The site on this Sulfitobacter tyrosine protein phosphatase poses a problem of mixed chemistry. It is built largely of loops, where acidic and basic side chains lie among hydrophobic ones and exposed backbone. A binder, here a two-helix minibinder of 66 residues, has to cover the greasy patches without burying polar groups that lack partners.

Target sequence: MPERFLIAADLPGQLTIMPCPTGEDLPDQFETFAQAGITRIISMLAPDEAALLGVASEAALCAKAGMVFENHPIVDFGLPDETAFRRLVIQIADHLHSGAHVAIHCRAGIGRSGMVASAVLIRLGQTPEQAIEQVSTGRGVSIPDTIEQRQFILNFEK

Starting binder: SDAARARHAALVKTAEEKIPKILKRMEEELAELRRVEGPEPDPEKVIEIKAKARKHIEDLLKLVAQ

The two are predicted to dock like this:
Amino acid sequence: MPERFLIAADLPGQLTIMPCPTGEDLPDQFETFAQAGITRIISMLAPDEAALLGVASEAALCAKAGMVFENHPIVDFGLPDETAFRRLVIQIADHLHSGAHVAIHCRAGIGRSGMVASAVLIRLGQTPEQAIEQVSTGRGVSIPDTIEQRQFILNFEK
Amino acid sequence: SDAARARHAALVKTAEEKIPKILKRMEEELAELRRVEGPEPDPEKVIEIKAKARKHIEDLLKLVAQ
């Protein structure tokens, strides 16, 4: 059973973070995500990282299950391009307001996914500290991975 | 197969490179916690920082073991 961590549900849509799906039954896992109501999956993996983790075909797996797939790479333990990141955050917030259930993943569902999820909550009106606490509580471990990633969230405006 | 062996070797190399970095980041988080809260910080926060590093390492080792 693939792990998924609900972060926010007091919206028209829902926000989930998760580790990268792995294993031999990927088509069944992606069908399970769709059956759970997920309509959009956003991967933070670099393409070579996706291949290494066994999900190079993730776009096709999502399409077969009826979910929209987007890939917005951030280097593991790294920081995003700020302009592209802000655009992504705005787009996710818009999807949530429109009723979509959005799932975000990286490798572990902690660092890169934690940054994106936190920034979405900030966009939706939380302080950076509230956002980090909410995402950490939902994930079950403190997020993100590095001091630099945490500082990026704390400095995120909107 | 050659592809499977290459993927396994790449996973091993990735774990060898990332595990020391995960441990270093854990120590940096612990040092920052002590800087903010003093020499005896909240033990639950210490456990959480260590658990996060353990989770990352365990995930990498599982990939190598497959």

None of these binders has been made or assayed; structures and outcomes alike are computed. Each mutant is built from, and compared with, the best design so far, called the parent. All substitutions are in the binder.

## Mutant 1: R25→F

Q: Is the predicted effect of R25→F on affinity enhancing, neutral or detrimental?

A: Strongly detrimental. R25, in helix 1, lies against target F77 and T146. Phenylalanine might seem suited to those neighbours, but in this parent it yields no reliable bound structure to explain the loss.

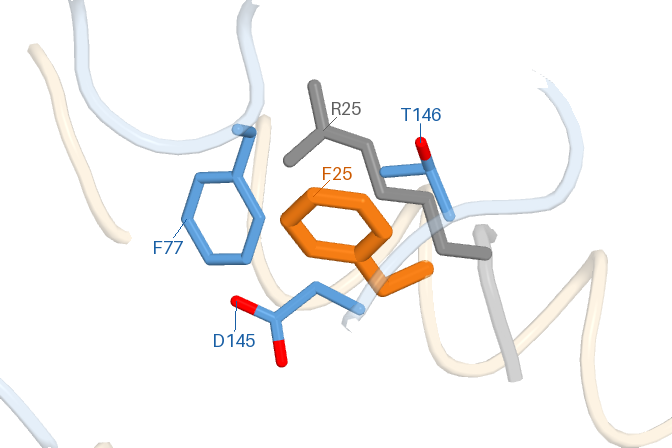
R25→F overlaid on the parent's pose, with the old side chain gray, the new one orange and target F77, D145 and T146 blue. Throughout, dashed lines are the polar contacts of just the one model drawn; a bond that most other predictions lack is treated as absent in the text.

## Mutant 2: E32→V

Q: Does E32→V weaken or strengthen the binder's modelled grip?

A: It weakens it greatly. E32, in helix 1, only grazes target I147, yet the mutant cannot be placed with confidence. Valine's low helix propensity may matter more than that contact.

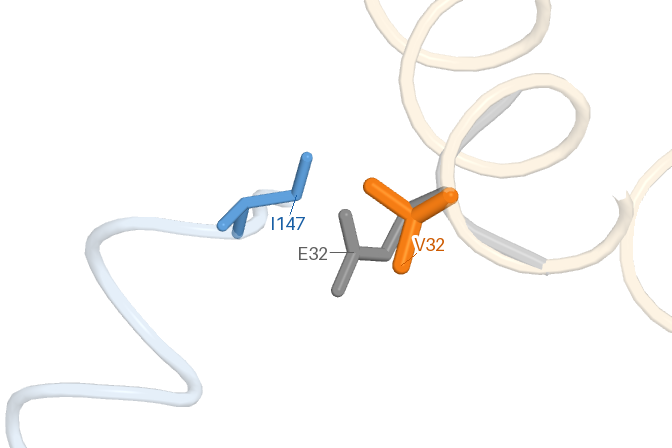
E32→V overlaid on the parent's pose, beside target I147.

## Mutant 3: D59→F

Q: Is D59→F expected to reinforce the interaction?

A: Yes, and this mutant becomes the parent. In helix 2, D59 hardly reaches target R107 and A108, whereas F59 rests on T22 and R107. Binder K55 also gains contact with target V141, and binder L63 with target T22. The ring probably covers surface that the short aspartate leaves open.

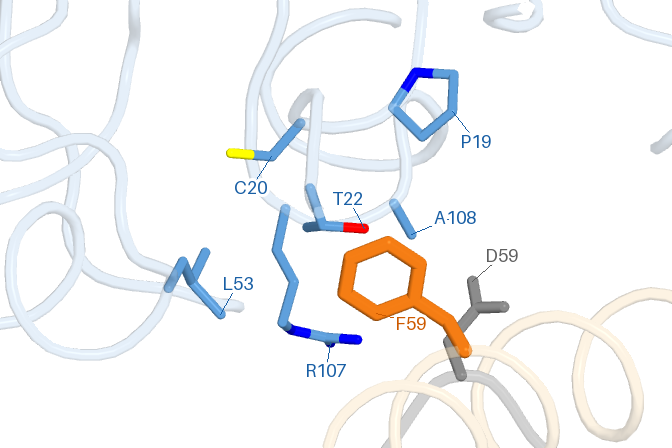
D59→F among target P19, T22, R107 and A108.

## Mutant 4: R7→F

Q: Relative to the parent, is R7→F predicted to bind more tightly or more loosely?

A: Far more loosely. R7, early in helix 1, hydrogen-bonds to the backbone of target L52. A phenyl ring cannot donate that bond, which may be why no dependable complex emerges.

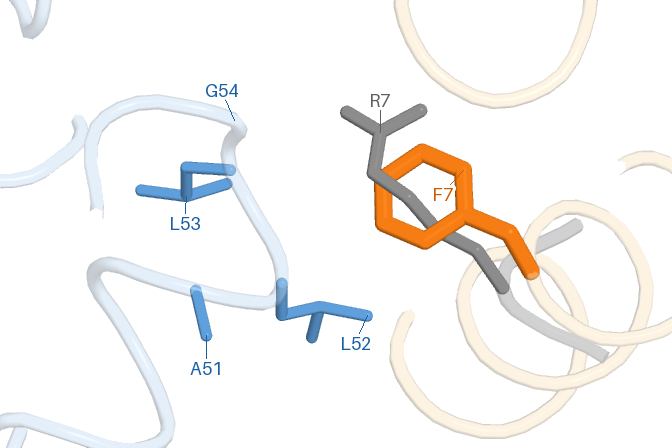
R7→F overlaid on the parent's pose, near target A51, L52 and L53.

## Mutant 5: H56→S

Q: Is H56→S deleterious to computed binding?

A: Yes, severely. H56, in helix 2, nestles among target F77, A108, I110 and D145 and hydrogen-bonds to R107 and D145. Serine only skims this pocket, apparently too short to fill it or bridge its polar groups. A new contact between binder K18 and target F77 does not compensate.

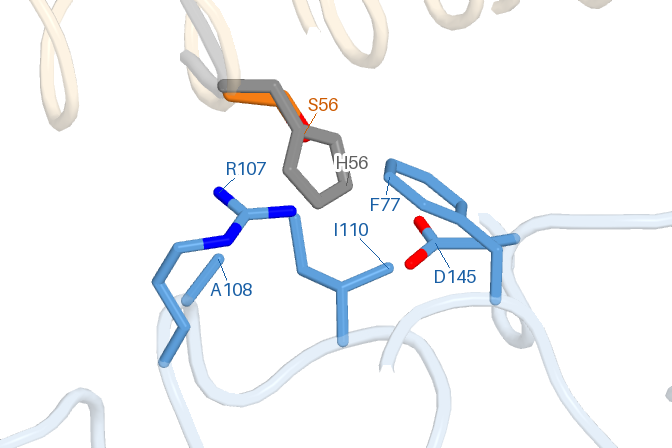
H56→S among target F77, R107, A108, I110 and D145.

## Mutant 6: F59→W

Q: How does F59→W rank against the parent in predicted binding?

A: Below it. Tryptophan keeps the contacts with target T22 and R107 and adds P19, C20 and L53. The contacts do not explain the decline, but they show that touching more need not mean fitting better.

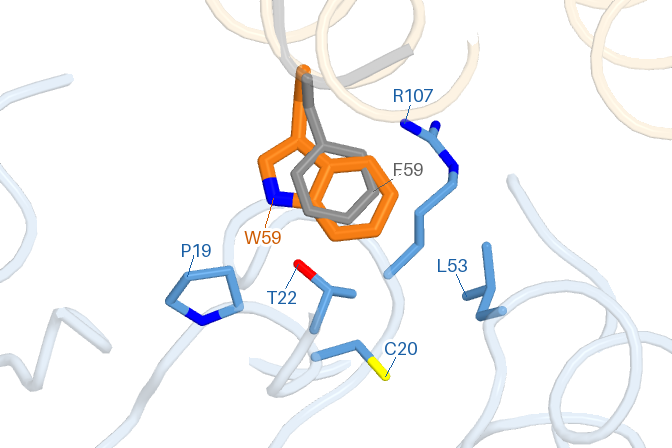
F59→W with target P19, C20, T22, L53 and R107.

## Mutant 7: R25→W

Q: Is R25→W enhancing, neutral or detrimental for modelled affinity?

A: Highly detrimental. In this parent R25 leans on target T146, and with tryptophan the binder has no trustworthy placement. The large indole may be hard to accommodate.

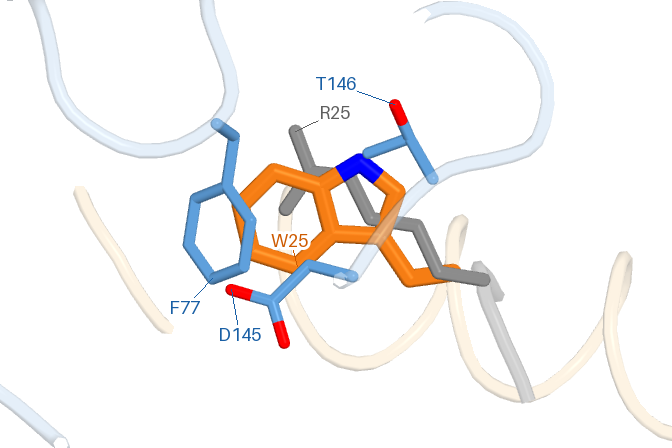
R25→W overlaid on the parent's pose, by target F77, D145 and T146.

## Mutant 8: K18→R

Q: Should we expect K18→R to weaken or strengthen the grip?

A: To weaken it. At this helix 1 position, both side chains form a salt bridge with target D76 while sitting near the positive target R107. The unchanged contacts leave the preference for lysine unexplained.

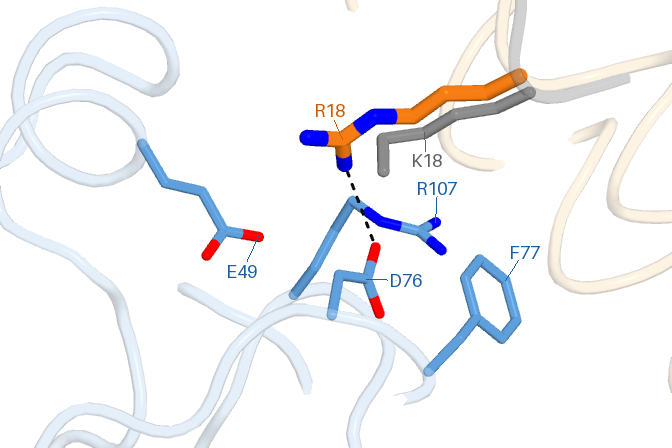
K18→R near target D76, F77 and R107.

## Mutant 9: R25→F

Q: With F59 in the binder, is R25→F predicted to reinforce the interaction?

A: No, to undermine it badly. The arginine that touches target T146 is gone, and again no convincing complex results. F59 alone does not make this substitution tolerable.

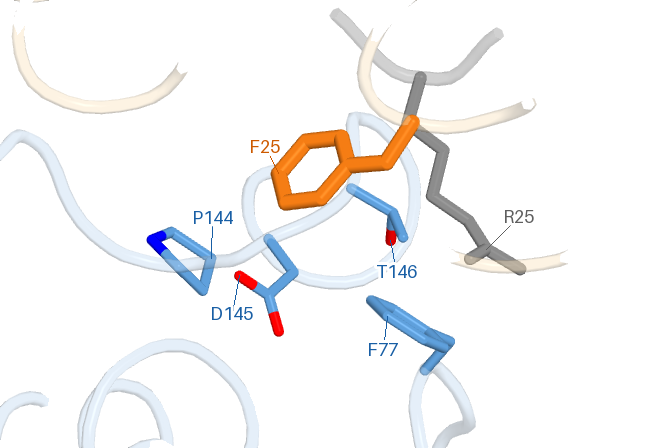
R25→F overlaid on the parent's pose, near target F77, P144 and T146.

## Mutant 10: F59→A

Q: Is F59→A modelled as a tighter or a looser binder than the parent?

A: Looser. Alanine gives up target T22 and R107 and makes no lasting contact, although binder K52 now rests on target S142. This supports the idea that the ring's packing is useful in itself.

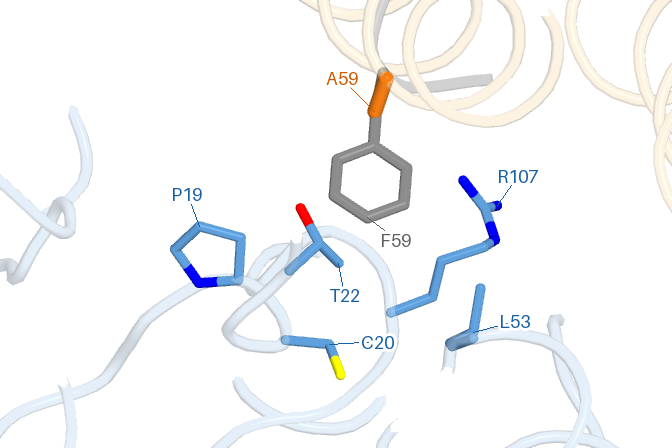
F59→A facing target P19, T22 and R107.

## Mutant 11: E48→R

Q: Is E48→R deleterious to predicted binding?

A: No, it is highly advantageous and is carried forward. E48, in helix 2, has no stable partner on the target. R48 forms a salt bridge with target E133, hydrogen-bonds to T137 and lies along V141 and S142, with a backbone-to-backbone hydrogen bond to S142. Binder K52 trades its hydrogen bonds to S142 for packing, and binder K55 is no longer close to the like charge of target R139. Reversing the charge near E133 plausibly turns a mismatch into an anchor.

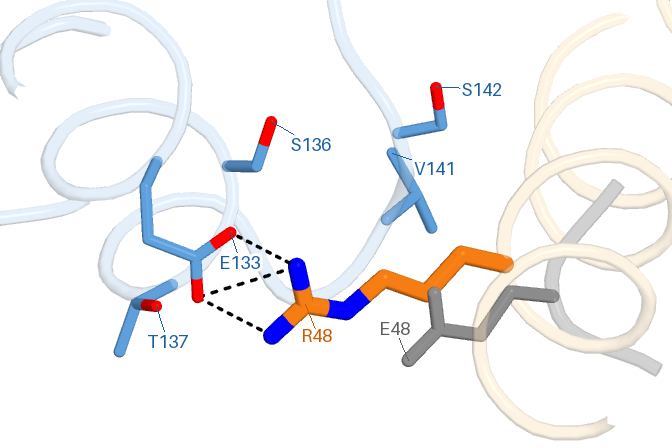
E48→R with target E133, T137, V141 and S142.

## Mutant 12: R25→F

Q: With R48 and F59 both in the binder, where does R25→F rank in computed binding?

A: Above the parent, which it replaces. R25 contacts only target T146, while F25 reaches F77 too, and binder K18 and K21 also close onto F77. Only R48 distinguishes this design from mutant 9, so its anchoring may hold the binder where the ring can help. A substitution's value depends on its background.

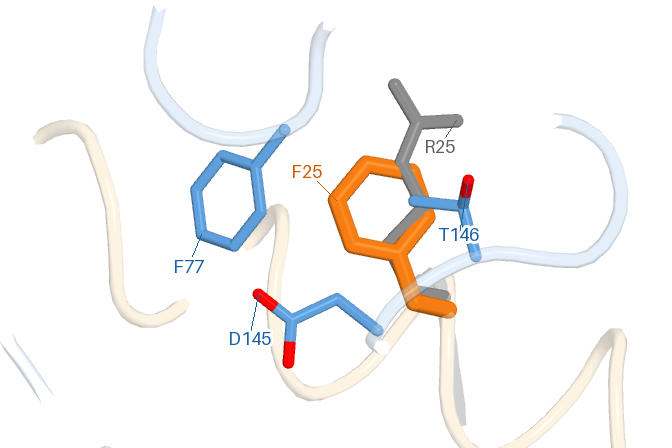
R25→F beside target F77, D145 and T146.

## Mutant 13: I22→L

Q: How is the predicted effect of I22→L on affinity best classified?

A: As detrimental. Both isomers touch target F77 from helix 1, but binder T14, K21 and R48 lose contact with target L52, F77 and V141, respectively. Binder E29 gains a hydrogen bond to target S142. The altered branching seems to shift how the whole binder sits.

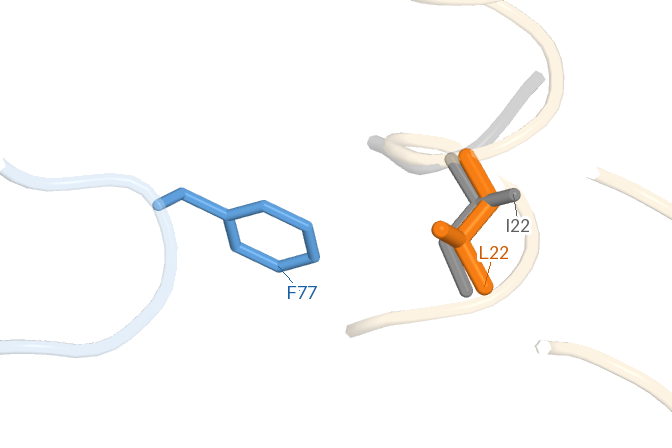
I22→L against target F77.

## Mutant 14: A10→P

Q: Does A10→P strengthen or weaken the computed hold on the target?

A: It weakens it sharply. Either residue merely brushes target L52, but proline lacks a backbone NH and probably distorts helix 1. Binder R7 loses its hydrogen bond to L52, and distant binder R48 loses both its packing on target V141 and its backbone bond to S142.

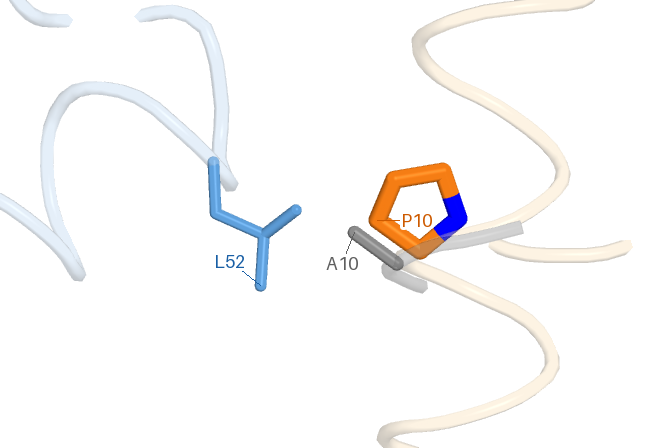
A10→P next to target L52.

## Mutant 15: F59→W

Q: In the present parent, is F59→W expected to reinforce the interaction?

A: No, to undermine it heavily. F59 now sits against target P19, T22 and R107, while the tryptophan mutant has no credible bound arrangement. A loss in two backgrounds suggests that indole is too bulky here.

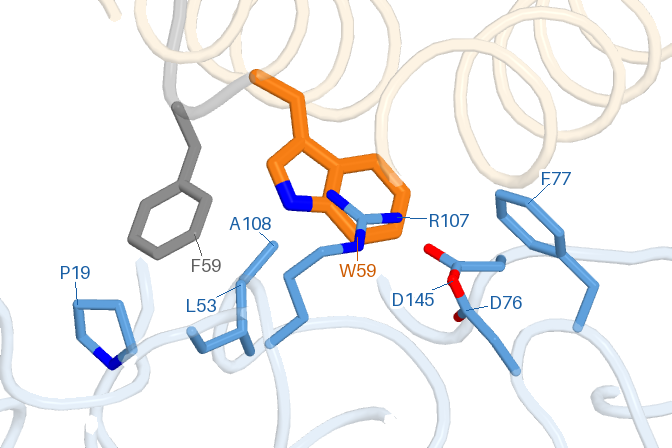
F59→W overlaid on the parent's pose, near target P19, L53, F77 and R107.

## Mutant 16: E32→N

Q: Is E32→N predicted to give a tighter or a looser binder?

A: Neither; it roughly matches the parent, which is retained. Asparagine settles against target I147, which glutamate scarcely meets, to no evident benefit. The negative charge appears dispensable, so its removal is unlikely to explain mutant 2.

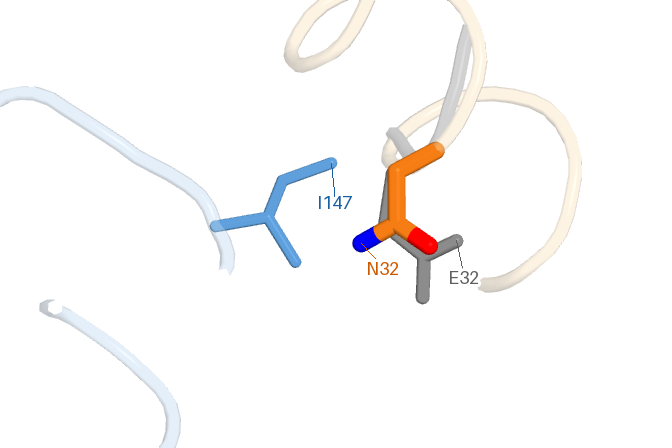
E32→N beside target I147.

## Mutant 17: F59→S

Q: Is F59→S deleterious to modelled binding?

A: Yes, very. Packing on target P19, T22 and R107 gives way to glancing contact with R107 and A108, and binder R48 stops packing against target S142. As with alanine, a small side chain presumably leaves the patch uncovered.

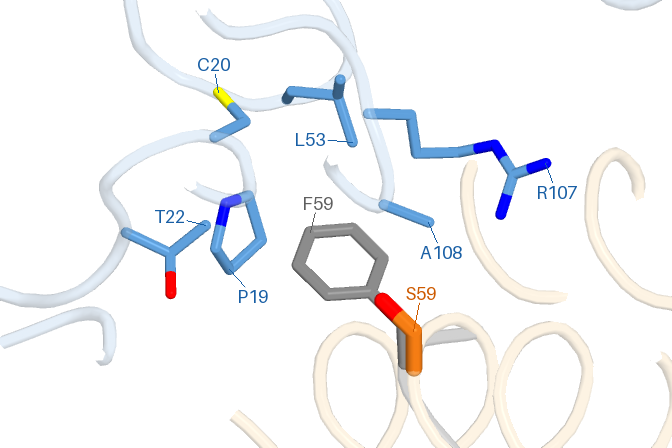
F59→S facing target P19, T22, R107 and A108.

## Mutant 18: F25→Y

Q: Where does F25→Y stand against the parent in predicted binding?

A: Far below it. F25 lies against target F77 and T146, and adding a hydroxyl leaves the binder's position uncertain. Crowding or an unpaired polar group could be responsible, but no reliable structure shows either.

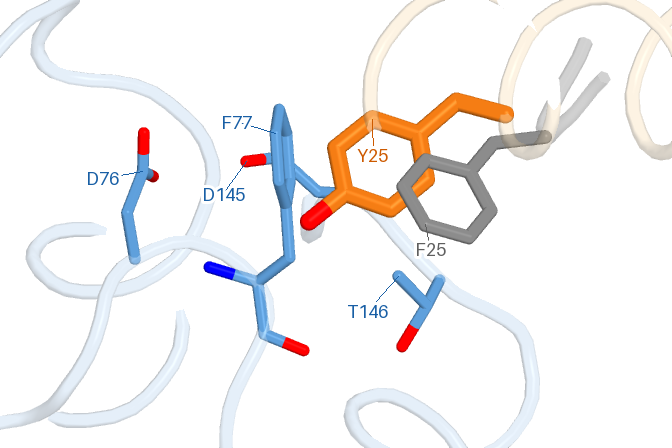
F25→Y overlaid on the parent's pose, near target D76, F77, D145 and T146.

## Mutant 19: A51→K

Q: Is the computed effect of A51→K on affinity enhancing, neutral or detrimental?

A: Markedly detrimental. Both residues make only marginal contact with target V141 from helix 2. Yet binder K18 and K21 come off target F77, and binder R48 loses its backbone bond to target S142. The long, charged lysine may nudge the binder out of position.

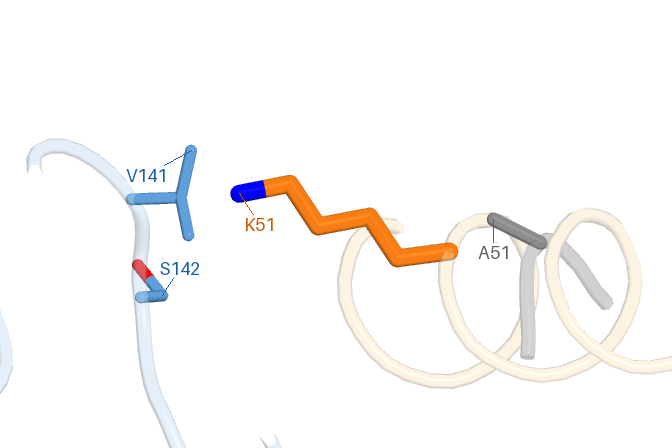
A51→K near target V141 and S142, with the parent overlaid on the mutant's pose.

## What this target wants

The best design is mutant 12, which carries D59→F, E48→R and R25→F and is predicted to bind far better than the start.

Final binder: SDAARARHAALVKTAEEKIPKILKFMEEELAELRRVEGPEPDPEKVIRIKAKARKHIEFLLKLVAQ

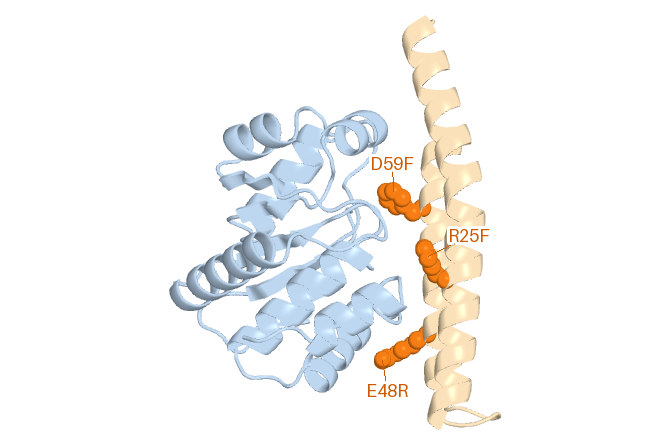
The final complex, with the target pale blue, the binder pale orange and the side chains that differ from the start as orange spheres.

On binder helix 2, the predictions favor arginine at 48 to pair with target E133 and follow the S142 loop, and histidine at 56 to bridge target R107 and D145. At 59 they favor phenylalanine over target P19, T22 and R107; aspartate, alanine, serine and tryptophan all fare worse.

On helix 1, they favor arginine at 7 for the backbone of target L52, lysine at 18 for target D76, and isoleucine at 22 for target F77. Phenylalanine at 25 joins the cluster around F77, but helps only once R48 is present.

They argue against the larger rings tried at 25, proline at 10, valine at 32 and lysine at 51. The last three positions hardly meet the target, which suggests that preserving the helices and their seating matters alongside the direct contacts.